# Side-chain swaps in a minibinder against 4-hydroxybenzoyl-CoA thioesterase

The target was 4-hydroxybenzoyl-CoA thioesterase from Alphaproteobacteria: MSHLNLHSEPLKKQWCDYYGHLNEAYYLVVFSNATFAFQNHFGLGEEYFRAEGRSLYTLESHIRYLEEVRGDVTLEVASFVFGVDQKRIRIGHVMKVSGAEKATFECMLLHFDTNESKVVPMCDSKVSQIKEWELEQLPEWAGQKLRDIR

The starting design was a 69-residue minibinder: ERDALFRFLSAKEFAEKLAEAFAEQGKKLRALRVRARRDPESGVKEYYIRNGSFPPFFESDDDYVLRLS

Co-folded model of the target and the binder:
């Protein structure tokens, strides 16, 4: 299995423009929710923050818009691990409606100690758990970054 | 046209829409940095985004920056 199915939600009417299409900014709200589900899945979410004072922080992200989304539909997000080391996780998401890809998202997450305001390593067991999902070959769209962006 | 399904938003327009949406969802932003691009081969519309909740060393001179306080 090369991906995780961690988040789905109905299209909300208040997120749509007057044509009934999902507003461009709300694609990112959905991806933010999927990123939170990813963090919770690996025990790196809100409870982890309260217990340890540490969290994952989105440093950079990249979104691609493929198709409009409208109607009484469910948004399903497939999540991928593109890379992981002691301090960072690179993830991807694909938003789908009835199996059709609507948008893609990728981001770099940093493991951050909020009390010291600095990047710190995750424990080895967390890194190992996440690394089990690391793709050997990235999706074609994951390599379409601008040359100067790191 | 299918090319017109997504109106081309400038980095400024996109950042403003994003800030409004996140505010509506109770998500706090200090600064929002956006770069807008269109893939020259596929025509796919894309945005590179940084959340500036952390110190400014994540900023780039080439991006549009919207500061939210």
């Amino acid at each position: 299995m090369s991906h995780l199915n961690l988040h789905s939600e109905p299209l909300k009417k208040q997120w749509c423009d007057y044509y009934g299409h999902l507003n461009e900014a709300y694609y990112l709200v959905v991806f933010s929710n999927a990123t939170f589900a990813f963090q919770n899945h690996f025990g790196l979410g809100e409870e982890y923050f309260r217990a340890e004072g540490r969290s994952l922080y989105t440093l950079e992200s990249h979104i691609r818009y493929l198709e409009e989304v409208r109607g009484d539909v469910t948004l399903e997000v497939a999540s991928f691990v593109f890379g992981v080391d002691q301090k960072r996780i690179r993830i991807g998401h694909v938003m789908k409606v009835s199996g059709a890809e609507k948008a893609t998202f990728e981001c770099m997450l940093l493991h951050f100690d909020t009390n010291e305001s600095k990047v710190v390593p995750m424990c080895d067991s967390k890194v190992s758990q996440i690394k089990e999902w690391e793709l050997e070959q990235l999706p074609e769209w994951a390599g379409q970054k601008l040359r100067d962006i790191r | 046209e299918r090319d017109a399904l997504f109106r081309f938003l400038s980095a400024k327009e996109f950042a403003e829409k994003l800030a409004e949406a996140f505010a509506e969802q109770g998500k706090k932003l200090r600064a929002l940095r956006v770069r807008a691009r269109r893939d020259p081969e596929s025509g796919v519309k894309e945005y590179y985004i940084r959340n500036g909740s952390f110190p400014p060393f994540f900023e780039s001179d080439d991006d549009y920056v919207l500061r939210l306080s």

The site combined a helical surface of the target, including Glu24 to Asn33, with a strand running from Tyr57 to Tyr65. The binder laid its first helix against the former and paired its second strand with the latter. All structures and binding effects here were computed, not measured, and may be mistaken.

## The helix, the paired strand and the N-terminal loop

The first candidate had lysine in place of Leu18, which had packed on the target's Ala25 and Leu28, and leucine in place of Tyr47, which had lain against its Ile63 and Tyr65. These swaps were predicted to hurt binding severely, and the start remained the running best. Leu47 kept its predecessor's contacts, but Lys18 touched only Leu28 and the pose shifted. A charge on this hydrophobic patch, or the missing ring, may have been responsible.

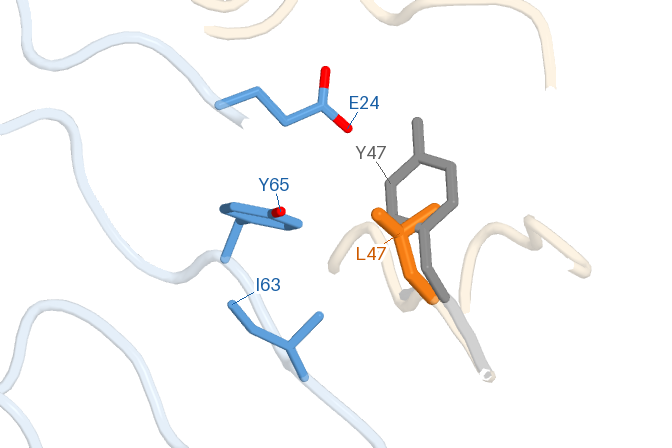
Leucine in place of Tyr47 near the target's Glu24, Ile63 and Tyr65, with the old side chain gray, the new one orange and target residues blue. Dashes in these pictures mark polar contacts in a single prediction; the description keeps to bonds found in a majority of the models.

Next came methionine in place of Phe6, which had touched the target's Tyr27, Tyr65, Glu67 and Glu68, and glutamate in place of Gln25, which had packed on its Trp15, Tyr26 and Val29. The modelled complex formed more readily, and this became the running best. Met6 settled on the target's Glu24, while Glu25 hydrogen-bonded to Trp15. A carboxylate is a good partner for the indole NH, although neither swap was tested alone.

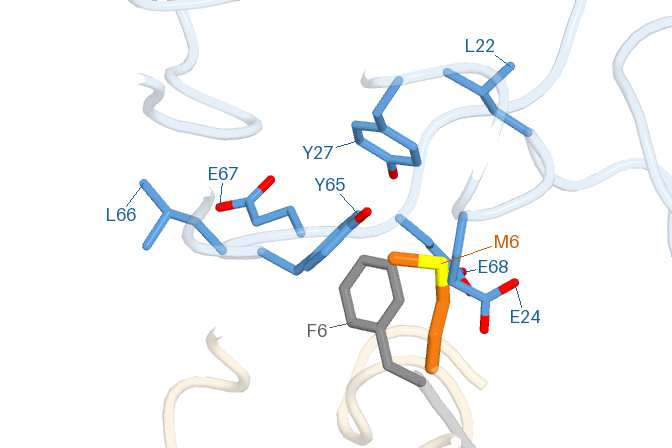
Methionine in place of Phe6, with the target's Glu24, Tyr27, Tyr65, Glu67 and Glu68.

Methionine in place of Glu25, the new partner of the target's Trp15, was combined with tryptophan in place of Tyr47, beside its Ile63 and Tyr65. The pair was expected to leave the complex about as strong, and was not kept. In a shifted pose, Met25 left Trp15 and packed on Val29 and Ser32, while Trp47 hydrogen-bonded to the target's Glu24. Gains and losses may have cancelled.

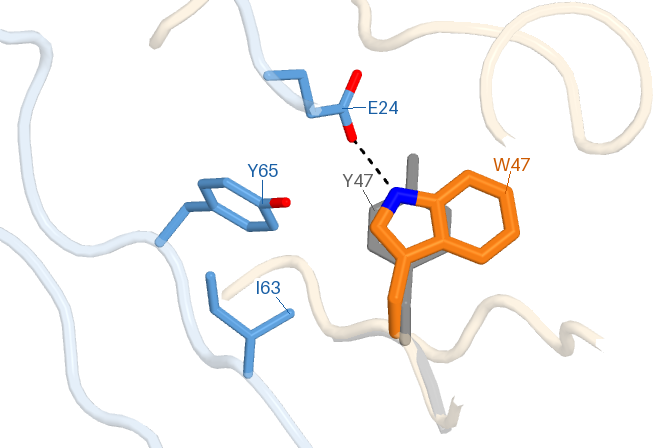
Tryptophan in place of Tyr47, with the target's Glu24, Ile63 and Tyr65.

Another candidate put aspartate in place of Met6, which had rested on the target's Glu24, and methionine in place of Lys45, which had formed a salt bridge with that glutamate and packed on Tyr65. It was likely neutral for binding and was set aside. Asp6 had no steady contact, and Met45 kept only its backbone bond to Tyr65, suggesting that the salt bridge was dispensable.

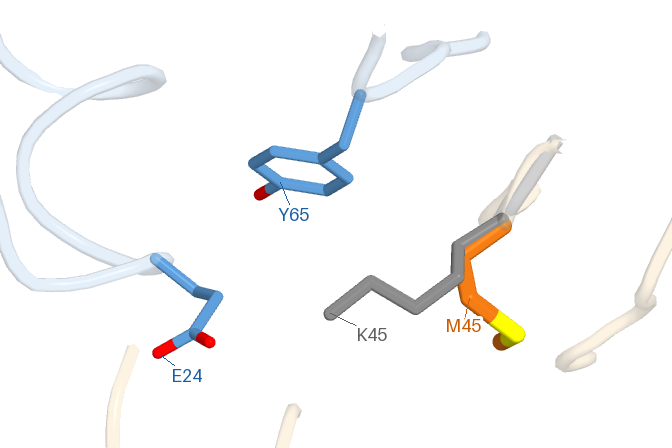
Methionine in place of Lys45, with the target's Glu24 and Tyr65.

Binding was then evaluated for tryptophan in place of Leu5, by now without a steady partner, and isoleucine in place of Lys17, which had grazed the target's Asn23 and Ala25. They neither helped nor hurt predicted binding, and the running best stood. Trp5 reached the target's His21, Glu67 and Glu68, and Ile17 packed on Ala25, but these peripheral contacts apparently added little.

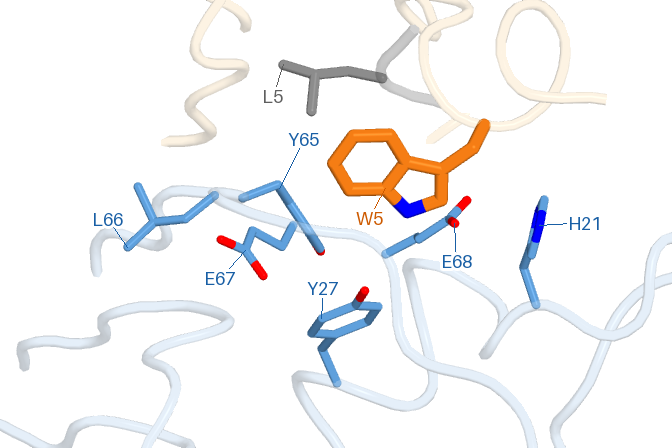
Tryptophan in place of Leu5 near the target's His21, Glu67 and Glu68, with the old binder overlaid on the new pose.

## Around the target's His62 and Tyr26

One candidate combined glutamine in place of the unengaged Leu5, phenylalanine in place of Leu9, histidine in place of Phe22 and asparagine in place of Glu46. On the target, Leu9 had touched Glu24, Phe22 had covered Leu28 and Val29, and Glu46 had met His62 and Arg64. The modelled complex formed far less readily, and the candidate was dropped. Gln5 stayed free and Phe9 stayed on Glu24, but His22 only brushed Val29, Asn46 retained just a hydrogen bond to His62, and the binder's Lys27 lost its bond to Ser32. Poorer hydrophobic cover and the loss of an acid beside Arg64 were both plausible causes.

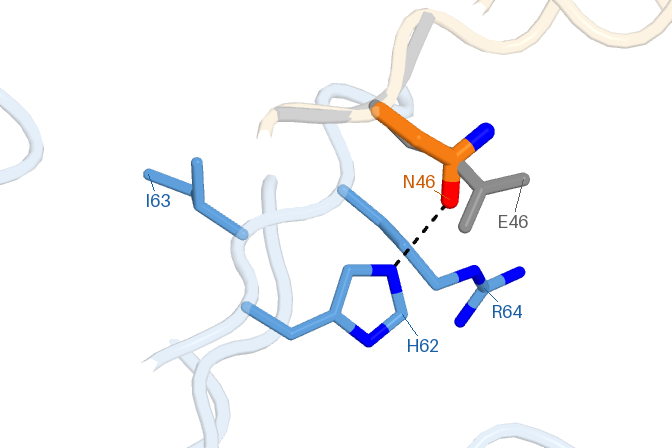
Asparagine in place of Glu46, with the target's His62, Ile63 and Arg64.

Alanine in place of the binder's Glu24 accompanied phenylalanine in place of Tyr48; the old residues had hydrogen-bonded to the target's Tyr26 and His62, respectively. The swaps were expected to leave the complex essentially unchanged and were not retained. Ala24 hardly reached Tyr26, and Phe48 packed on His62 and Lys145. Neither hydrogen bond seemed essential.

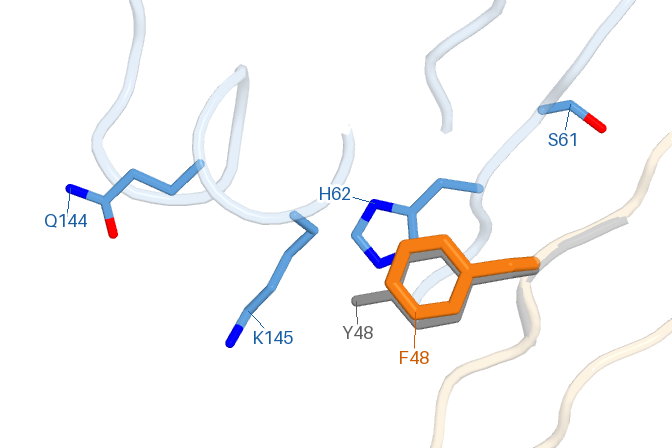
Phenylalanine in place of Tyr48, with the target's Ser61, His62, Gln144 and Lys145.

Phenylalanine in place of Tyr48, again at the target's His62, was also paired with alanine in place of Phe54, which had skimmed its Leu59. This was likely neutral for binding, so the running best stayed. Phe48 packed as in the previous candidate and Ala54 had no lasting contact, implying that the ring at 54 had contributed little.

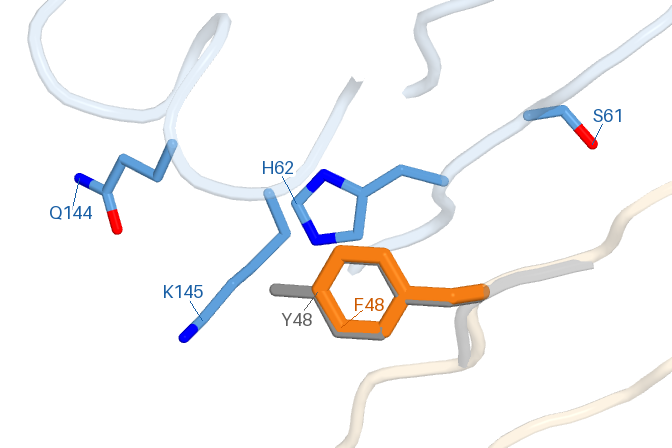
Phenylalanine in place of Tyr48, beside the target's His62 and Lys145.

Lysine in place of the binder's Glu24, the partner of the target's Tyr26, came with tryptophan in place of Phe54, near its Leu59. Predicted binding was neither helped nor hurt, and neither swap was adopted. Lys24 only grazed Tyr26 and Trp54 found no steady partner, though the binder's Arg35 gained a bond to the backbone of Ile149. Both swapped positions appeared permissive.

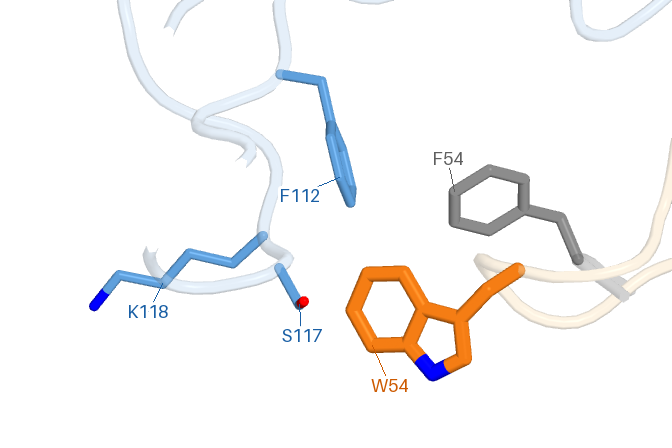
Tryptophan in place of Phe54, with the target's Phe112, Ser117 and Lys118 and the old binder overlaid on the new pose.

## The helix ends and the adjoining strand

Leucine in place of Phe14, which had packed on the target's Leu28 and Tyr65, was joined by tyrosine in place of Lys27, which had touched its Val29 and hydrogen-bonded to Ser32 and Asn33. The complex was computed to form less readily, and both were discarded. Leu14 lost Leu28 and scarcely reached Tyr65, while Tyr27 kept only the Asn33 bond. Leucine was probably too small to span the patch, or tyrosine too rigid to serve both polar partners.

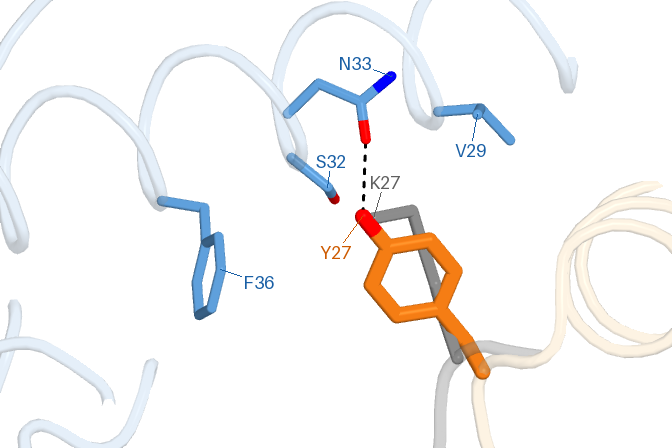
Tyrosine in place of Lys27, with the target's Val29, Ser32, Asn33 and Phe36.

The next candidate had alanine in place of Lys45, which had contacted the target's Glu24 and Tyr65, and valine in place of Phe57, which had no stable target contact. It was expected to strengthen the complex and became the running best. Ala45 preserved only the backbone bond to Tyr65, and Val57 remained unengaged. The contacts did not explain the gain.

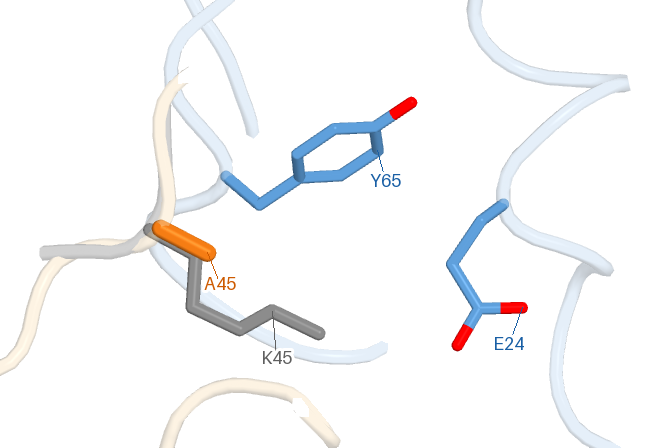
Alanine in place of Lys45, with the target's Glu24 and Tyr65.

Asparagine in place of Lys27, histidine in place of Tyr47, tyrosine in place of Ile49 and phenylalanine in place of Gly52 were introduced together. Lys27 had bonded to the target's Ser32 and Asn33, Tyr47 and Ile49 had paired with its Ile63 and Ser61, and Gly52 had just reached its Tyr57. The set was likely highly detrimental to binding and was rejected. No reliable pose emerged; extra bulk might have disrupted strand pairing, but no single swap could be blamed.

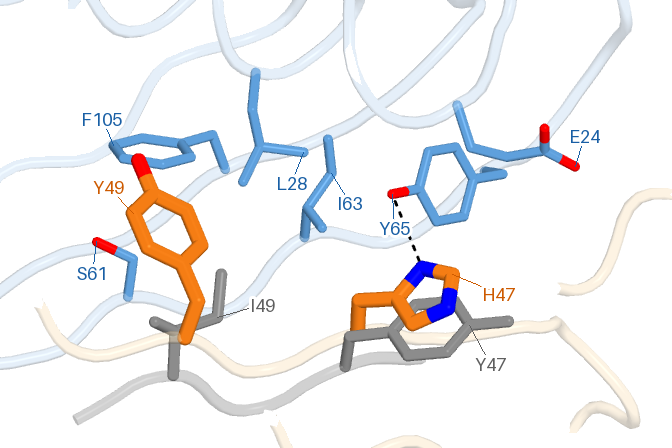
Histidine in place of Tyr47 and tyrosine in place of Ile49, with the target's Leu28, Ser61, Ile63 and Tyr65.

Binding was evaluated for tyrosine in place of Lys17, lightly touching the target's Asn23 and Ala25, and methionine in place of Gly52, at the edge of its Tyr57. The pair hurt predicted binding greatly and was dropped. Tyr17 touched as lightly as before, Met52 had no steady partner, and the binder's Arg50 lost its packing on Leu59. Such small changes explained little, although the loop may have needed glycine's backbone freedom.

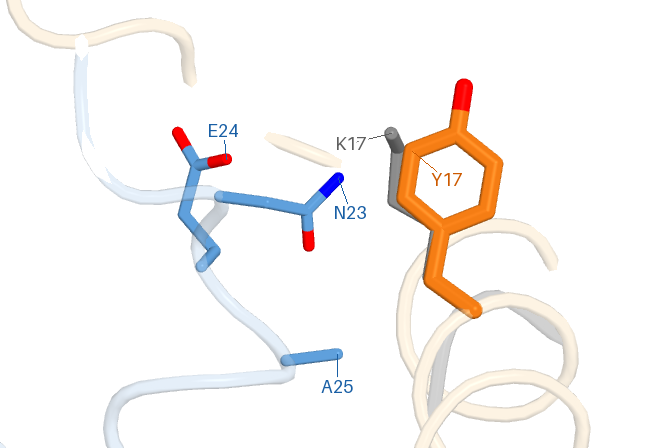
Tyrosine in place of Lys17, with the target's Asn23, Glu24 and Ala25.

## Along the paired strand

Isoleucine in place of Phe22, over the target's Leu28 and Val29, was combined with alanine in place of Val44, against its Arg64 and Leu66. The modelled complex formed much less readily, leaving the running best in place. Ile22 made no steady contact, Ala44 only skimmed Tyr65 and Leu66, and as the pose shifted the binder's Lys27 lost contacts with Val29, Ser32 and Asn33. Both replacements were probably too short to maintain packing.

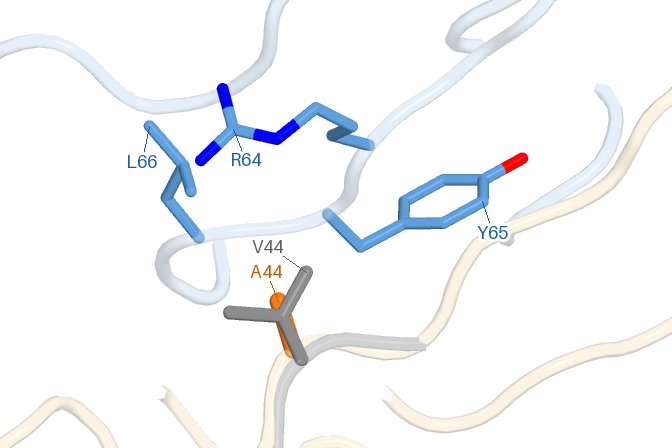
Alanine in place of Val44, with the target's Arg64, Tyr65 and Leu66.

Tyrosine in place of the unengaged Leu5 came with isoleucine in place of Ala45, which had a backbone bond to the target's Tyr65. The complex was expected to be about as strong, and the swaps were not kept. Tyr5 packed on the target's His21 and Glu68, and Ile45 added packing on Tyr65. Again, extra contact at the rim seemed to bring little.

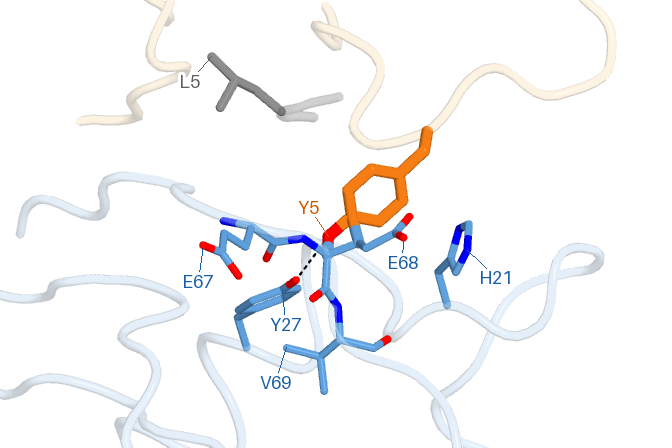
Tyrosine in place of Leu5 near the target's His21 and Glu68, with the old binder overlaid on the new pose.

A further candidate carried leucine in place of Phe8, isoleucine in place of Val44, phenylalanine in place of Tyr48 and glutamate in place of Phe58. Phe8 and Phe58 had lacked steady target contacts, Val44 had packed on the target's Arg64 and Leu66, and Tyr48 had met its His62 and Lys145. The combination was likely beneficial for binding and became the running best. Leu8 and Glu58 stayed unengaged, Ile44 kept the same partners, and Phe48 packed on His62, Leu146 and Ile149. Closer hydrophobic packing may have helped, but Phe48 had appeared in two neutral candidates and could not take the credit alone.

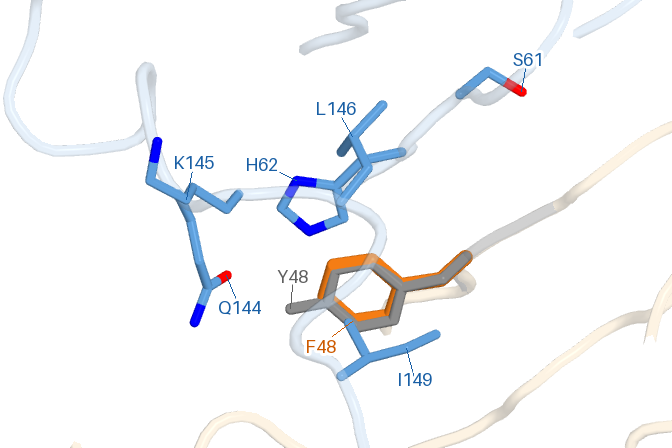
Phenylalanine in place of Tyr48, with the target's His62, Lys145, Leu146 and Ile149.

Lysine in place of Ile49 was paired with isoleucine in place of Asn51. Ile49 had packed on the target's Leu28 and paired with Ser61, while Asn51 had hydrogen-bonded to its Tyr57, Thr58 and Leu59. Predicted binding suffered severely, and the swaps were discarded. The candidate had no dependable pose. Lysine presumably brought charge onto a hydrophobic patch, while isoleucine could not reproduce asparagine's side-chain bond to the Thr58 backbone.

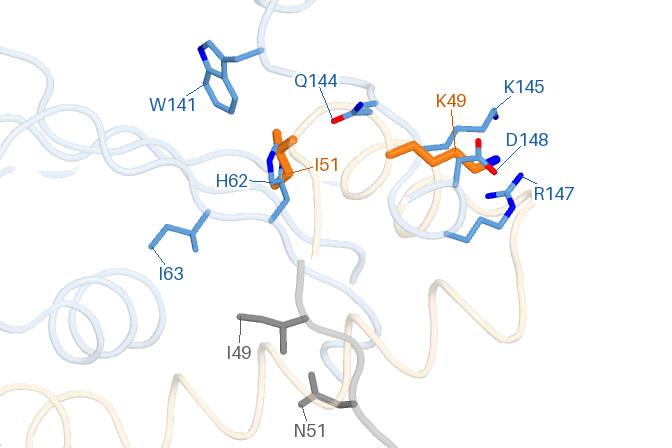
Isoleucine in place of Asn51 and lysine in place of Ile49, overlaid on the earlier design's pose, with the target's His62, Ile63, Trp141 and Lys145.

## What the target wants from a binder

The overall best design carried Met6, Leu8, Glu25, Ile44, Ala45, Phe48, Val57 and Glu58. Its interface was modelled with confidence, and it was predicted to bind far better than the start.

Its sequence was: ERDALMRLLSAKEFAEKLAEAFAEEGKKLRALRVRARRDPESGIAEYFIRNGSFPPVEESDDDYVLRLS

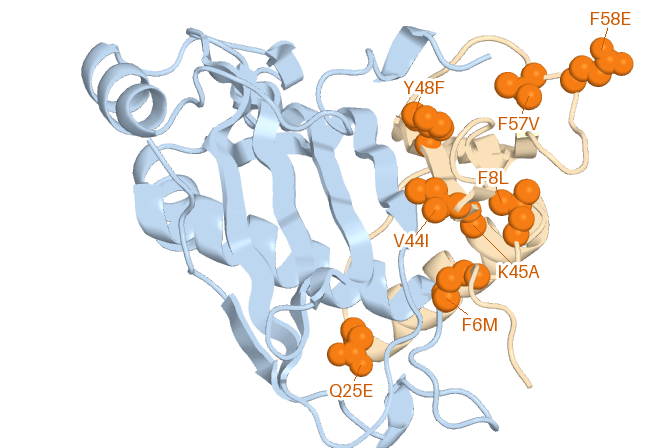
The final complex, with the target pale blue, the binder pale orange and side chains that differ from the start as orange spheres.

Because swaps always came in groups, preferences at single positions remained inferences. The predictions favored a binder strand, residues 45 to 51, paired with the target's backbone from Tyr65 to Leu59. Along it they favored isoleucine or valine at 44, an acid at 46 beside the target's His62 and Arg64, large aromatics at 47 and 48, isoleucine at 49, and asparagine and glycine at 51 and 52. On the helical surface, they favored hydrophobic cover of the target's Leu28 and Val29 by the binder's Phe14, Leu18 and Phe22, with Glu25 facing the target's Trp15 and Lys27 reaching its Ser32 and Asn33.

Binder positions 24, 45 and 54 tolerated varied side chains, and extra contacts from position 5 brought no predicted gain. The predictions argued against placing charge beside the target's Leu28, shrinking the binder's side chains at 14, 22 or 44, and adding bulk at 52.